The target is a bacterial GIY-YIG domain-containing protein.

Target sequence: MPRQNQYNFYVYITTNIRHTVFYTGVCNSLSRRIWEHKNKKIPGFTSKYNTDKLVYYEHFDNISYAIEREKKLKKLSHRNKVLLINKFNSDWKDLFDNKHSY

Starting nanobody, numbered sequentially along the chain: QVQLVETGGGLVQTGGSLRLSCKASGRLLNIQDMGWFRQAPGKERDFVAKISVVTGTPTYADSVKGRFTISRDNASNMVYLLMNNLKPEDTAVYYCAAIKFVPSSSGEFQPYYYWGQGTQVTVSS

In silico complex, binder last:
Amino acid sequence: MPRQNQYNFYVYITTNIRHTVFYTGVCNSLSRRIWEHKNKKIPGFTSKYNTDKLVYYEHFDNISYAIEREKKLKKLSHRNKVLLINKFNSDWKDLFDNKHSY
Amino acid sequence: QVQLVETGGGLVQTGGSLRLSCKASGRLLNIQDMGWFRQAPGKERDFVAKISVVTGTPTYADSVKGRFTISRDNASNMVYLLMNNLKPEDTAVYYCAAIKFVPSSSGEFQPYYYWGQGTQVTVSS
């Protein structure tokens, strides 16, 4: 059988502790990317504004769809990002947390 | 924390139609997709269809494309599978699923599935 390609792409939103600043990104490893943000391994916006709390993500198995979605999310106003996060993660939990609410 | 209840299964003749329904309840936070899987006796549970909770984009297994339609009512957390032109090979227990991606002990986000109890679909010749 041909090898099945497993593709995992994530479009995500992080925020600071006060939930006042948002960062939107795309990656192929959400755990590594958020770890890098939290440990300031990526210079730029997220290290400057401490936007390392993962509050939203979407999974894709196709990079083109993920990139298209990232562009749309980046264009959202602050208010519309808040509305989106409220629908997905109404408790505003850090979704990187090891302890899961199942 | 998530409960899924399927309805709409039954006996139908080849070429017939059925519509499955799934009601989701409980803590539905961070659910990415809802969908349907099926399992025939002695076989593995196979993907049928899913729909993104966020975007509404459907995805289908090749074996059901053009015959099955998945849809979701955003307000009620109901997911439907309309099955047309049913064939004997569609006979299976159909399970509703809710899917989220969570951190695992390995450190990577991985799919986590919530399952319903299943509803039998039997397609007679």

All structures and outcomes here are computed predictions, with no experimental check.

## Trial 1: Y112F

Problem: Y112, in the binder's CDR3 loop, rests against target Y102. Does its hydroxyl matter?

Solution: Predicted affinity is about the same, so the starting design remains the incumbent, the best so far. F112 has no lasting target contact, while the backbone of binder F109 gains a hydrogen bond to target Y10.

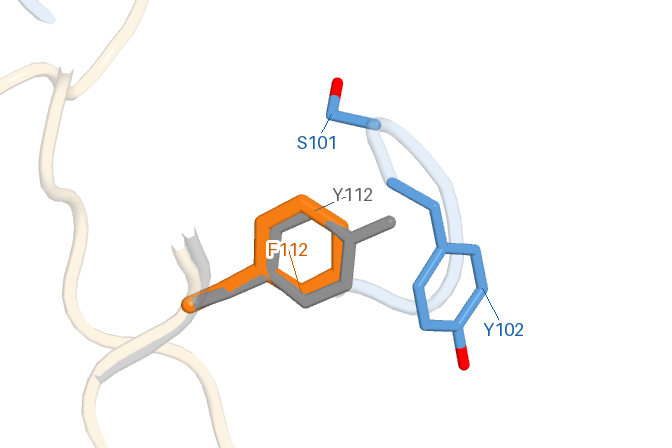
Y112F near target S101 and Y102, with the old side chain gray, the new one orange and target residues blue. These views use one predicted model apiece and draw its polar contacts as dashes; the description keeps to bonds found in a majority of the models.

## Trial 2: I31L, T55A, T57I

Problem: In CDR1, I31 grazes target F88. In CDR2, T55 grazes target E58 and R69, and T57 has no regular partner. What does changing all three do?

Solution: The combination is predicted to boost binding and becomes the incumbent. The new side chains make little contact, but binder V54 now meets target Y56, and binder N30 and F109 gain hydrogen bonds to target N98 and Y10. The benefit may be indirect, and no single mutation can be credited.

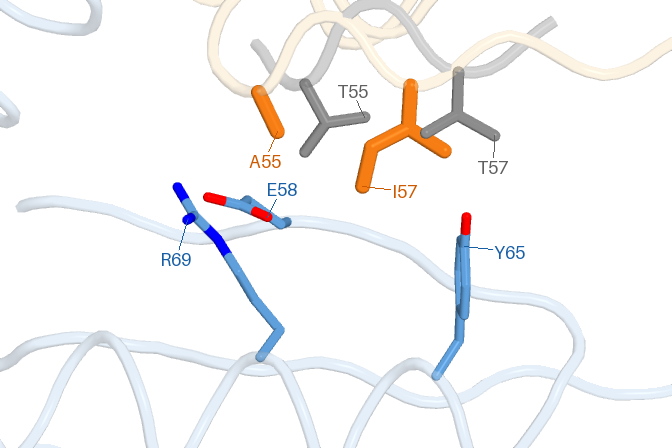
T55A and T57I with target E58, Y65 and R69.

## Trial 3: N30F

Problem: N30 in CDR1 lies against target F88 and hydrogen-bonds to its backbone and to target N98. How does an aromatic ring compare?

Solution: It ranks about level and is not kept. F30 retains the backbone-to-backbone bond and contacts target F88, N89 and L95. Added packing may offset the other hydrogen bonds it loses.

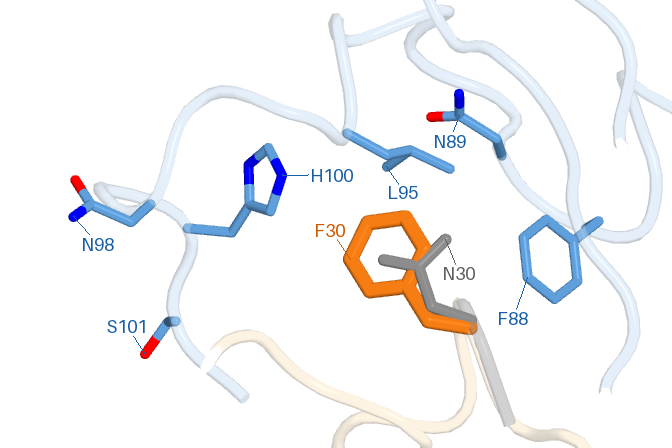
N30F with target F88, N89, L95 and N98.

## Trial 4: Q32L

Problem: Q32 in CDR1 sits against target Y57 and E58, hydrogen-bonding to the backbone of target Y57 and H59. What happens with similarly sized leucine?

Solution: Predicted affinity falls sharply, and the incumbent stays. The variant cannot be placed reliably on the target, probably because leucine lacks the amide that bonds to this strand.

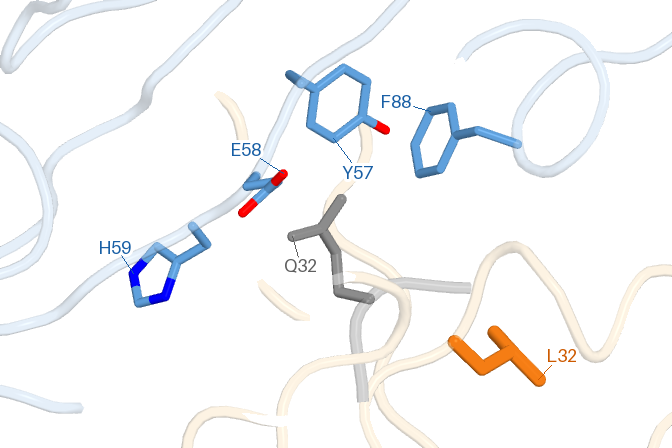
Q32L with target Y57, E58 and H59.

## Trial 5: E108H

Problem: E108 in CDR3 touches and hydrogen-bonds to target S29. How does histidine fare there?

Solution: It is a poorer predicted binder and is dropped. H108 only brushes target S31, and binder N30 loses its bond to target N98. The missing hydrogen bonds may account for the decline.

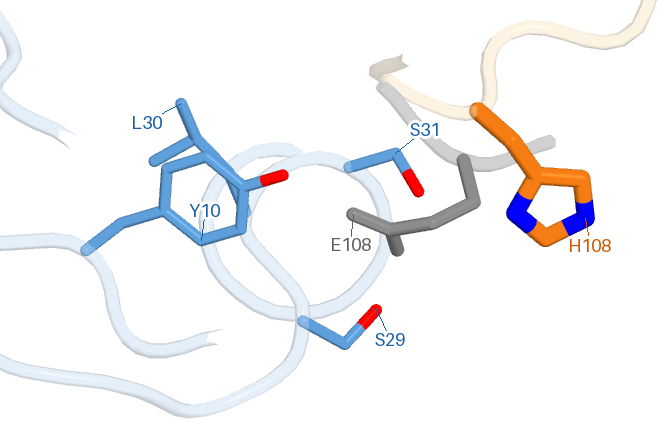
E108H with target S29, L30 and S31.

## Trial 6: A55R, K100S, F109K

Problem: A55 in CDR2 skims target R69. In CDR3, K100 bonds to the backbone of target S101, and F109 nestles among target Y10, L30, S31 and Y57. What follows from redistributing positive charge?

Solution: The variant ranks far worse, has no dependable binding position, and is discarded. Putting lysine into F109's largely hydrophobic site is a plausible cause, though the other mutations may contribute.

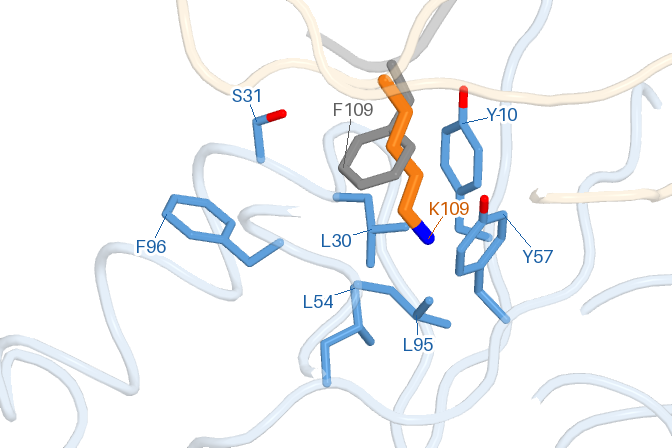
F109K overlaid on the earlier design's pose, with target Y10, L30, S31 and Y57.

## Trial 7: D33Y

Problem: D33 in CDR1 has no consistent target contact. What does a larger, uncharged tyrosine do?

Solution: Predicted affinity rises, giving a new incumbent. Y33 lies against target H59 and hydrogen-bonds to its side chain and backbone. Binder K50 gains a salt bridge to target D61, and binder V54 and I57 meet target E58 and F60. These gains apparently outweigh the loss of hydrogen bonds from binder N30 and of packing against target Y56.

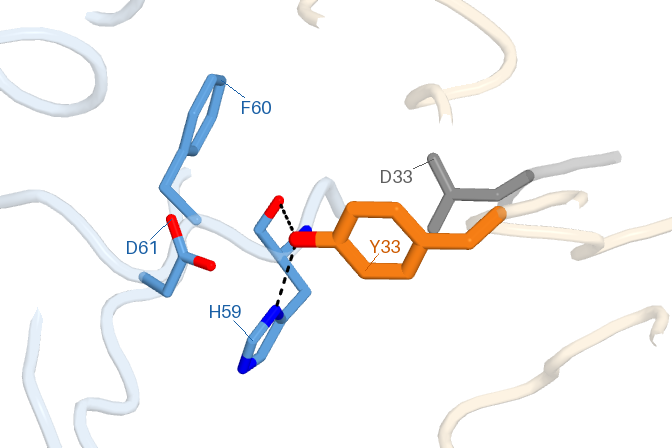
D33Y with target H59, F60 and D61.

## Trial 8: Y33I, S104T, Y112Q

Problem: Binder Y33 holds target H59. In CDR3, S104 has no regular partner and Y112 leans on target Y102. How do these replacements add up?

Solution: They are predicted to diminish binding and are not kept. T104 gains a backbone hydrogen bond to target H100, but I33 scarcely reaches target H59 and Q112 loses contact. Losing Y33's ring and hydroxyl is a likely, though unisolated, cause.

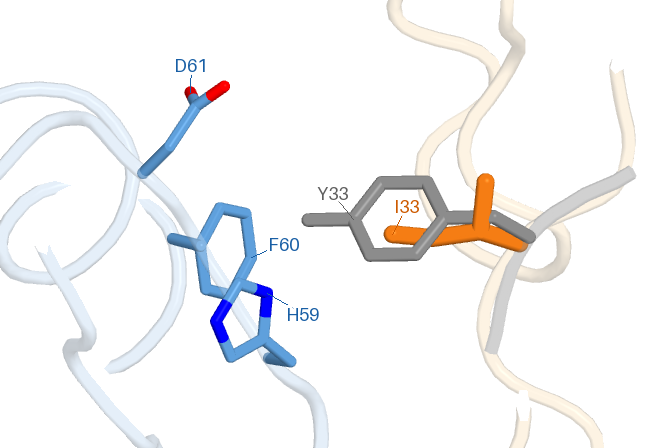
Y33I with target H59, F60 and D61.

## Trial 9: I57T

Problem: I57 in CDR2 now rests on target F60 and Y65. What does restoring the original threonine do?

Solution: The reversion ranks worse, so I57 stays. T57 only grazes target Y65, suggesting that this aromatic patch prefers a larger, more hydrophobic partner.

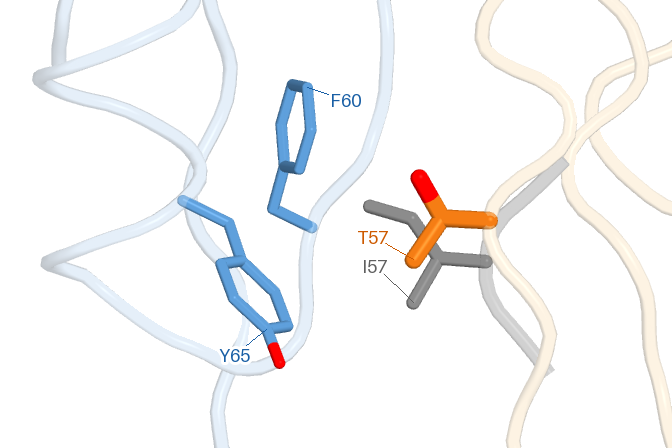
I57T with target F60 and Y65.

## Trial 10: E108R

Problem: Binder E108 now only skims target N28, S29 and S31. Does reversing its charge matter?

Solution: Predicted affinity hardly moves, and the incumbent stands. R108 brushes target S31. With no steady hydrogen bond left to lose, this position may be more tolerant than when histidine was tried.

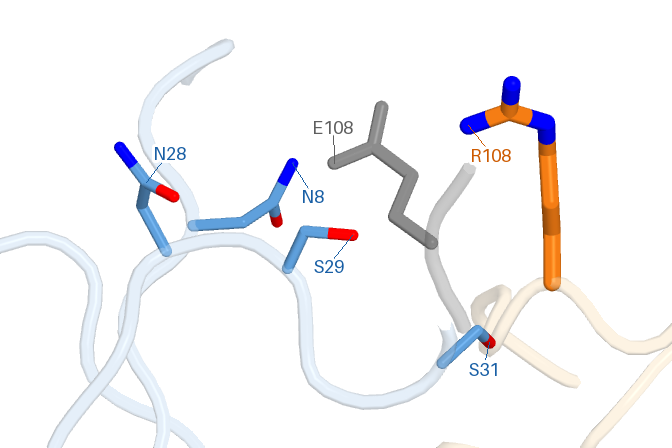
E108R with target N28, S29 and S31.

## Trial 11: N30L, F101M, Y114P

Problem: Binder N30 touches target F88. In CDR3, F101 lies against target Y10 and H59, and Y114 bonds to the backbone of target Y102. What is the net effect of replacing them?

Solution: The variant is expected to be a weaker binder and is set aside. L30 reaches target L95 and Y102 as well, and M101 keeps F101's partners, but P114 loses contact and binder F109 disengages from target Y10. Proline may distort CDR3, although the mutations cannot be separated.

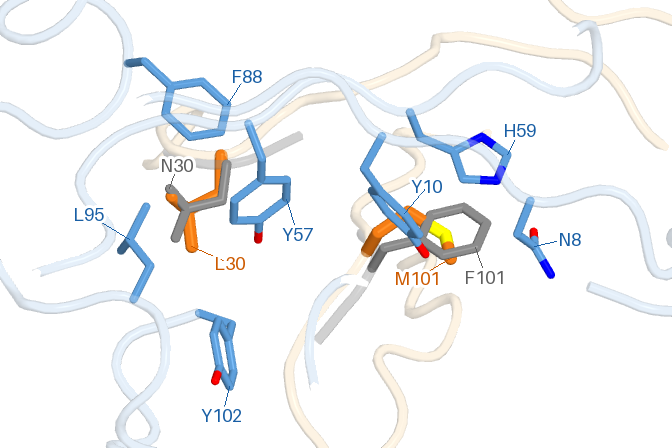
F101M and N30L with target Y10, H59, F88 and L95.

## Trial 12: V54P

Problem: V54 in CDR2 sits against target E58. How does proline, which restricts the backbone, fare here?

Solution: It is a better predicted binder and becomes the incumbent. P54 keeps that contact, and binder A55 now meets target F60. Proline may hold the loop in a shape that fits this strand.

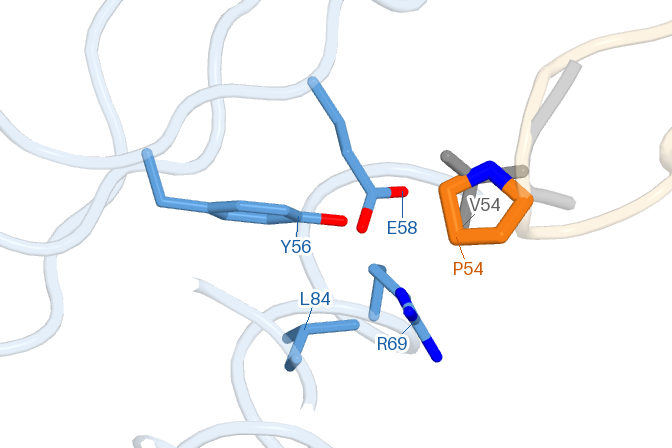
V54P with target Y56, E58 and R69.

## Trial 13: I57S, T59V, P111D

Problem: In CDR2, I57 covers target F60 and Y65, and T59 grazes target D61. P111 in CDR3 has no stable partner. What do these mutations do together?

Solution: Predicted affinity falls steeply, and none is kept. The new residues make no lasting contact and the binder shifts, with its P54 replacing its L29 and N30 against target F88. Given I57T, losing isoleucine probably contributes.

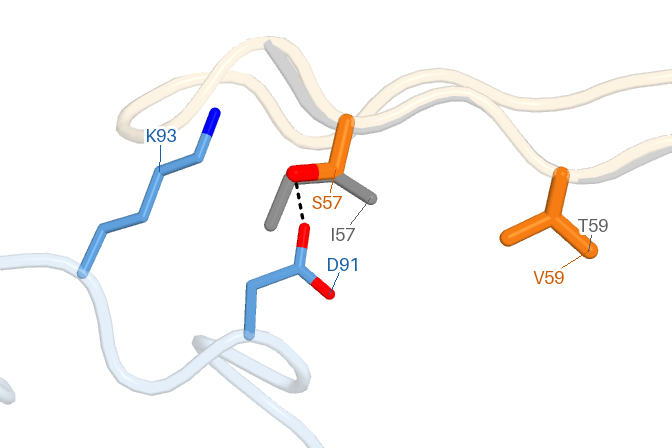
I57S and T59V with target D91 and K93, the old binder overlaid on the new pose.

## Trial 14: P54L

Problem: Binder P54 contacts target E58. What does leucine's longer reach bring?

Solution: The design ranks worse, so proline stays. L54 touches target Y56, E58 and F88, and binder Y113 reaches target M1. These added contacts do not explain the result, which may instead reflect loop shape.

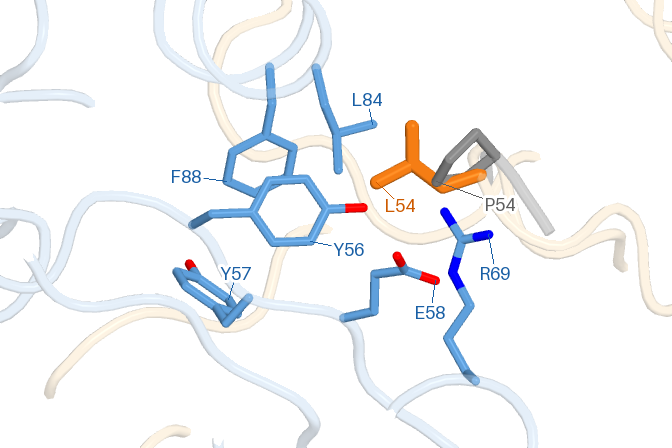
P54L with target Y56, E58 and F88.

## Trial 15: N30G

Problem: Binder N30 lies against target F88 and hydrogen-bonds to its backbone. What happens without the side chain?

Solution: The variant is expected to be a stronger binder and takes over as incumbent. G30 makes only glancing contacts, but neighbouring L29 gains packing against target N89, L95 and S101. Glycine may provide the room or flexibility for that leucine to settle.

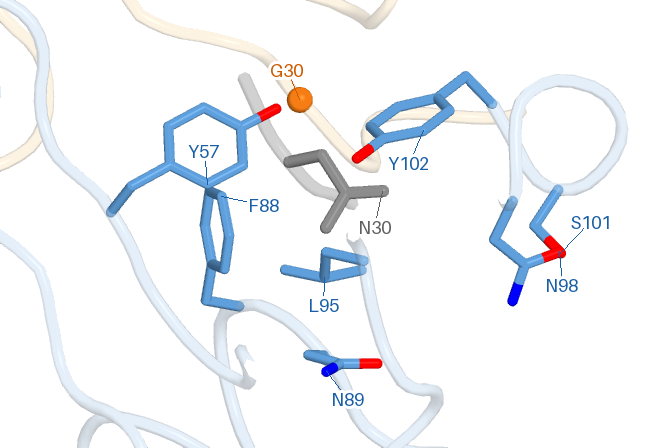
N30G with target F88, N89, L95 and S101.

## Trial 16: K100R, V102T, Y112F

Problem: In CDR3, K100 grazes target Y102, V102 rests against it, and Y112 now has no regular partner. How do three chemically modest changes fare?

Solution: They rank far worse and are rejected. R100 and F112 lack stable contacts, T102 only brushes target Y57, and binder L29 loses its recent gains. Since Y112F was neutral earlier, suspicion falls on the other two, perhaps on threonine's added polarity.

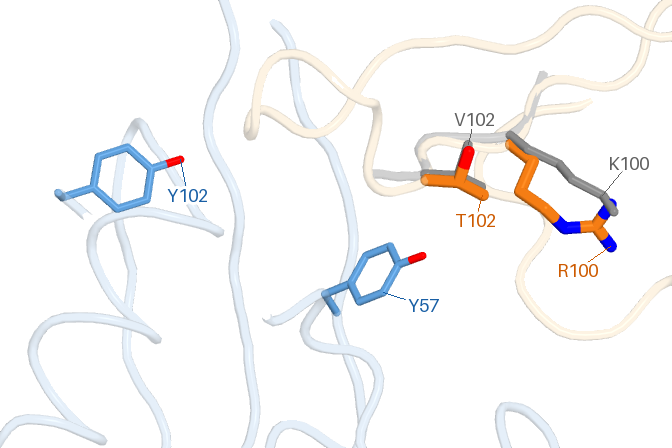
V102T and K100R with target Y57 and Y102.

## Trial 17: P111Q

Problem: P111 in CDR3 now touches target Q4. Does flexible, polar glutamine make a difference?

Solution: Predicted binding is essentially unchanged, and the incumbent remains. Q111 loses that contact, and binder F37 and Y113 leave target P2, suggesting that the target's N-terminal segment contributes little.

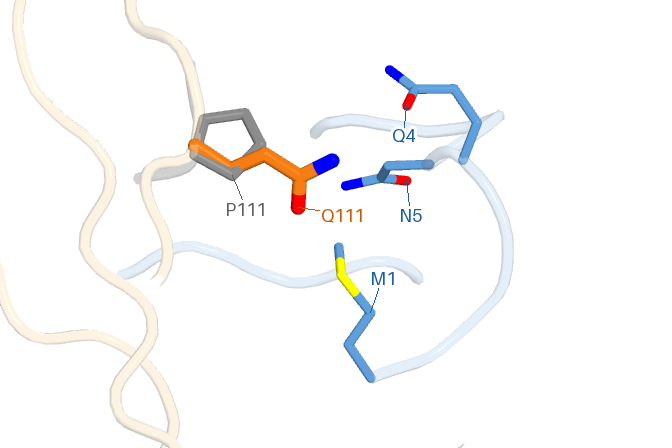
P111Q with target M1, Q4 and N5.

## Trial 18: P103I

Problem: P103 in CDR3 lies against target Y102. What does branched isoleucine do in its place?

Solution: It is predicted to diminish binding and is not kept. I103 contacts target F96 and N98 and makes a backbone hydrogen bond to target Y102, but binder L29 leaves target N89, L95 and S101. The packing lost may be worth more than that gained.

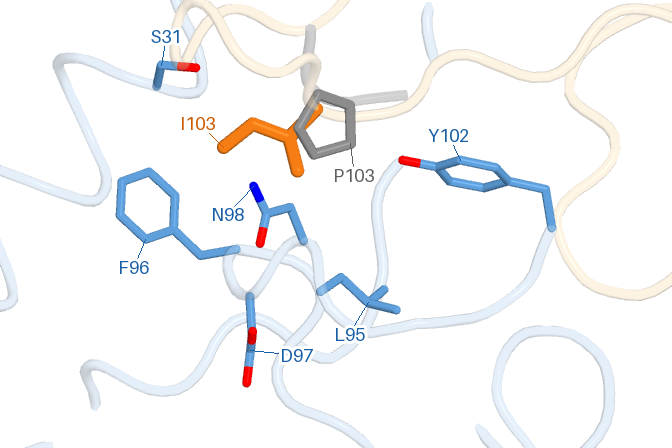
P103I with target F96, N98 and Y102.

## The overall best

The design from trial 15 ranks far better than the start and has a confidently predicted interface. It carries N30G, I31L, D33Y, V54P, T55A and T57I.

Final sequence: QVQLVETGGGLVQTGGSLRLSCKASGRLLGLQYMGWFRQAPGKERDFVAKISVPAGIPTYADSVKGRFTISRDNASNMVYLLMNNLKPEDTAVYYCAAIKFVPSSSGEFQPYYYWGQGTQVTVSS

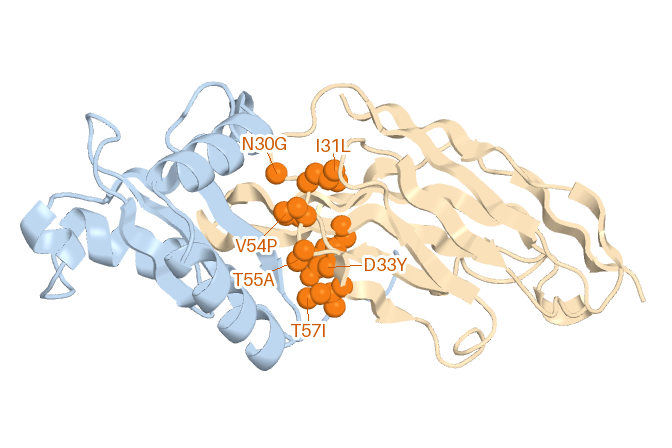
The final complex, with the target pale blue, the binder pale orange and side chains that differ from the start as orange spheres.

## What this target wants

The predictions favor hydrogen bonding to the target strand around Y57 and H59, through glutamine at binder position 32 and tyrosine at 33. In CDR2 they favor proline at 54 and hydrophobic isoleucine at 57, facing target F60 and Y65. Glycine is preferred at binder position 30, apparently letting L29 pack around target F88 and L95.

In CDR3, the favored design keeps aromatic F101 and F109 against target Y10, and nonpolar V102 and P103 against target Y102, although only P103 is tested alone. Binder positions 108, 111 and 112 each tolerate a substitution, though histidine at 108 ranks worse.

The predictions argue against removing the amide at binder position 32, putting small polar residues at 57 and, less certainly, placing a charge at 109. They also disfavor swapping the prolines at 54 and 103 for bulkier side chains, even ones that touch more of the target.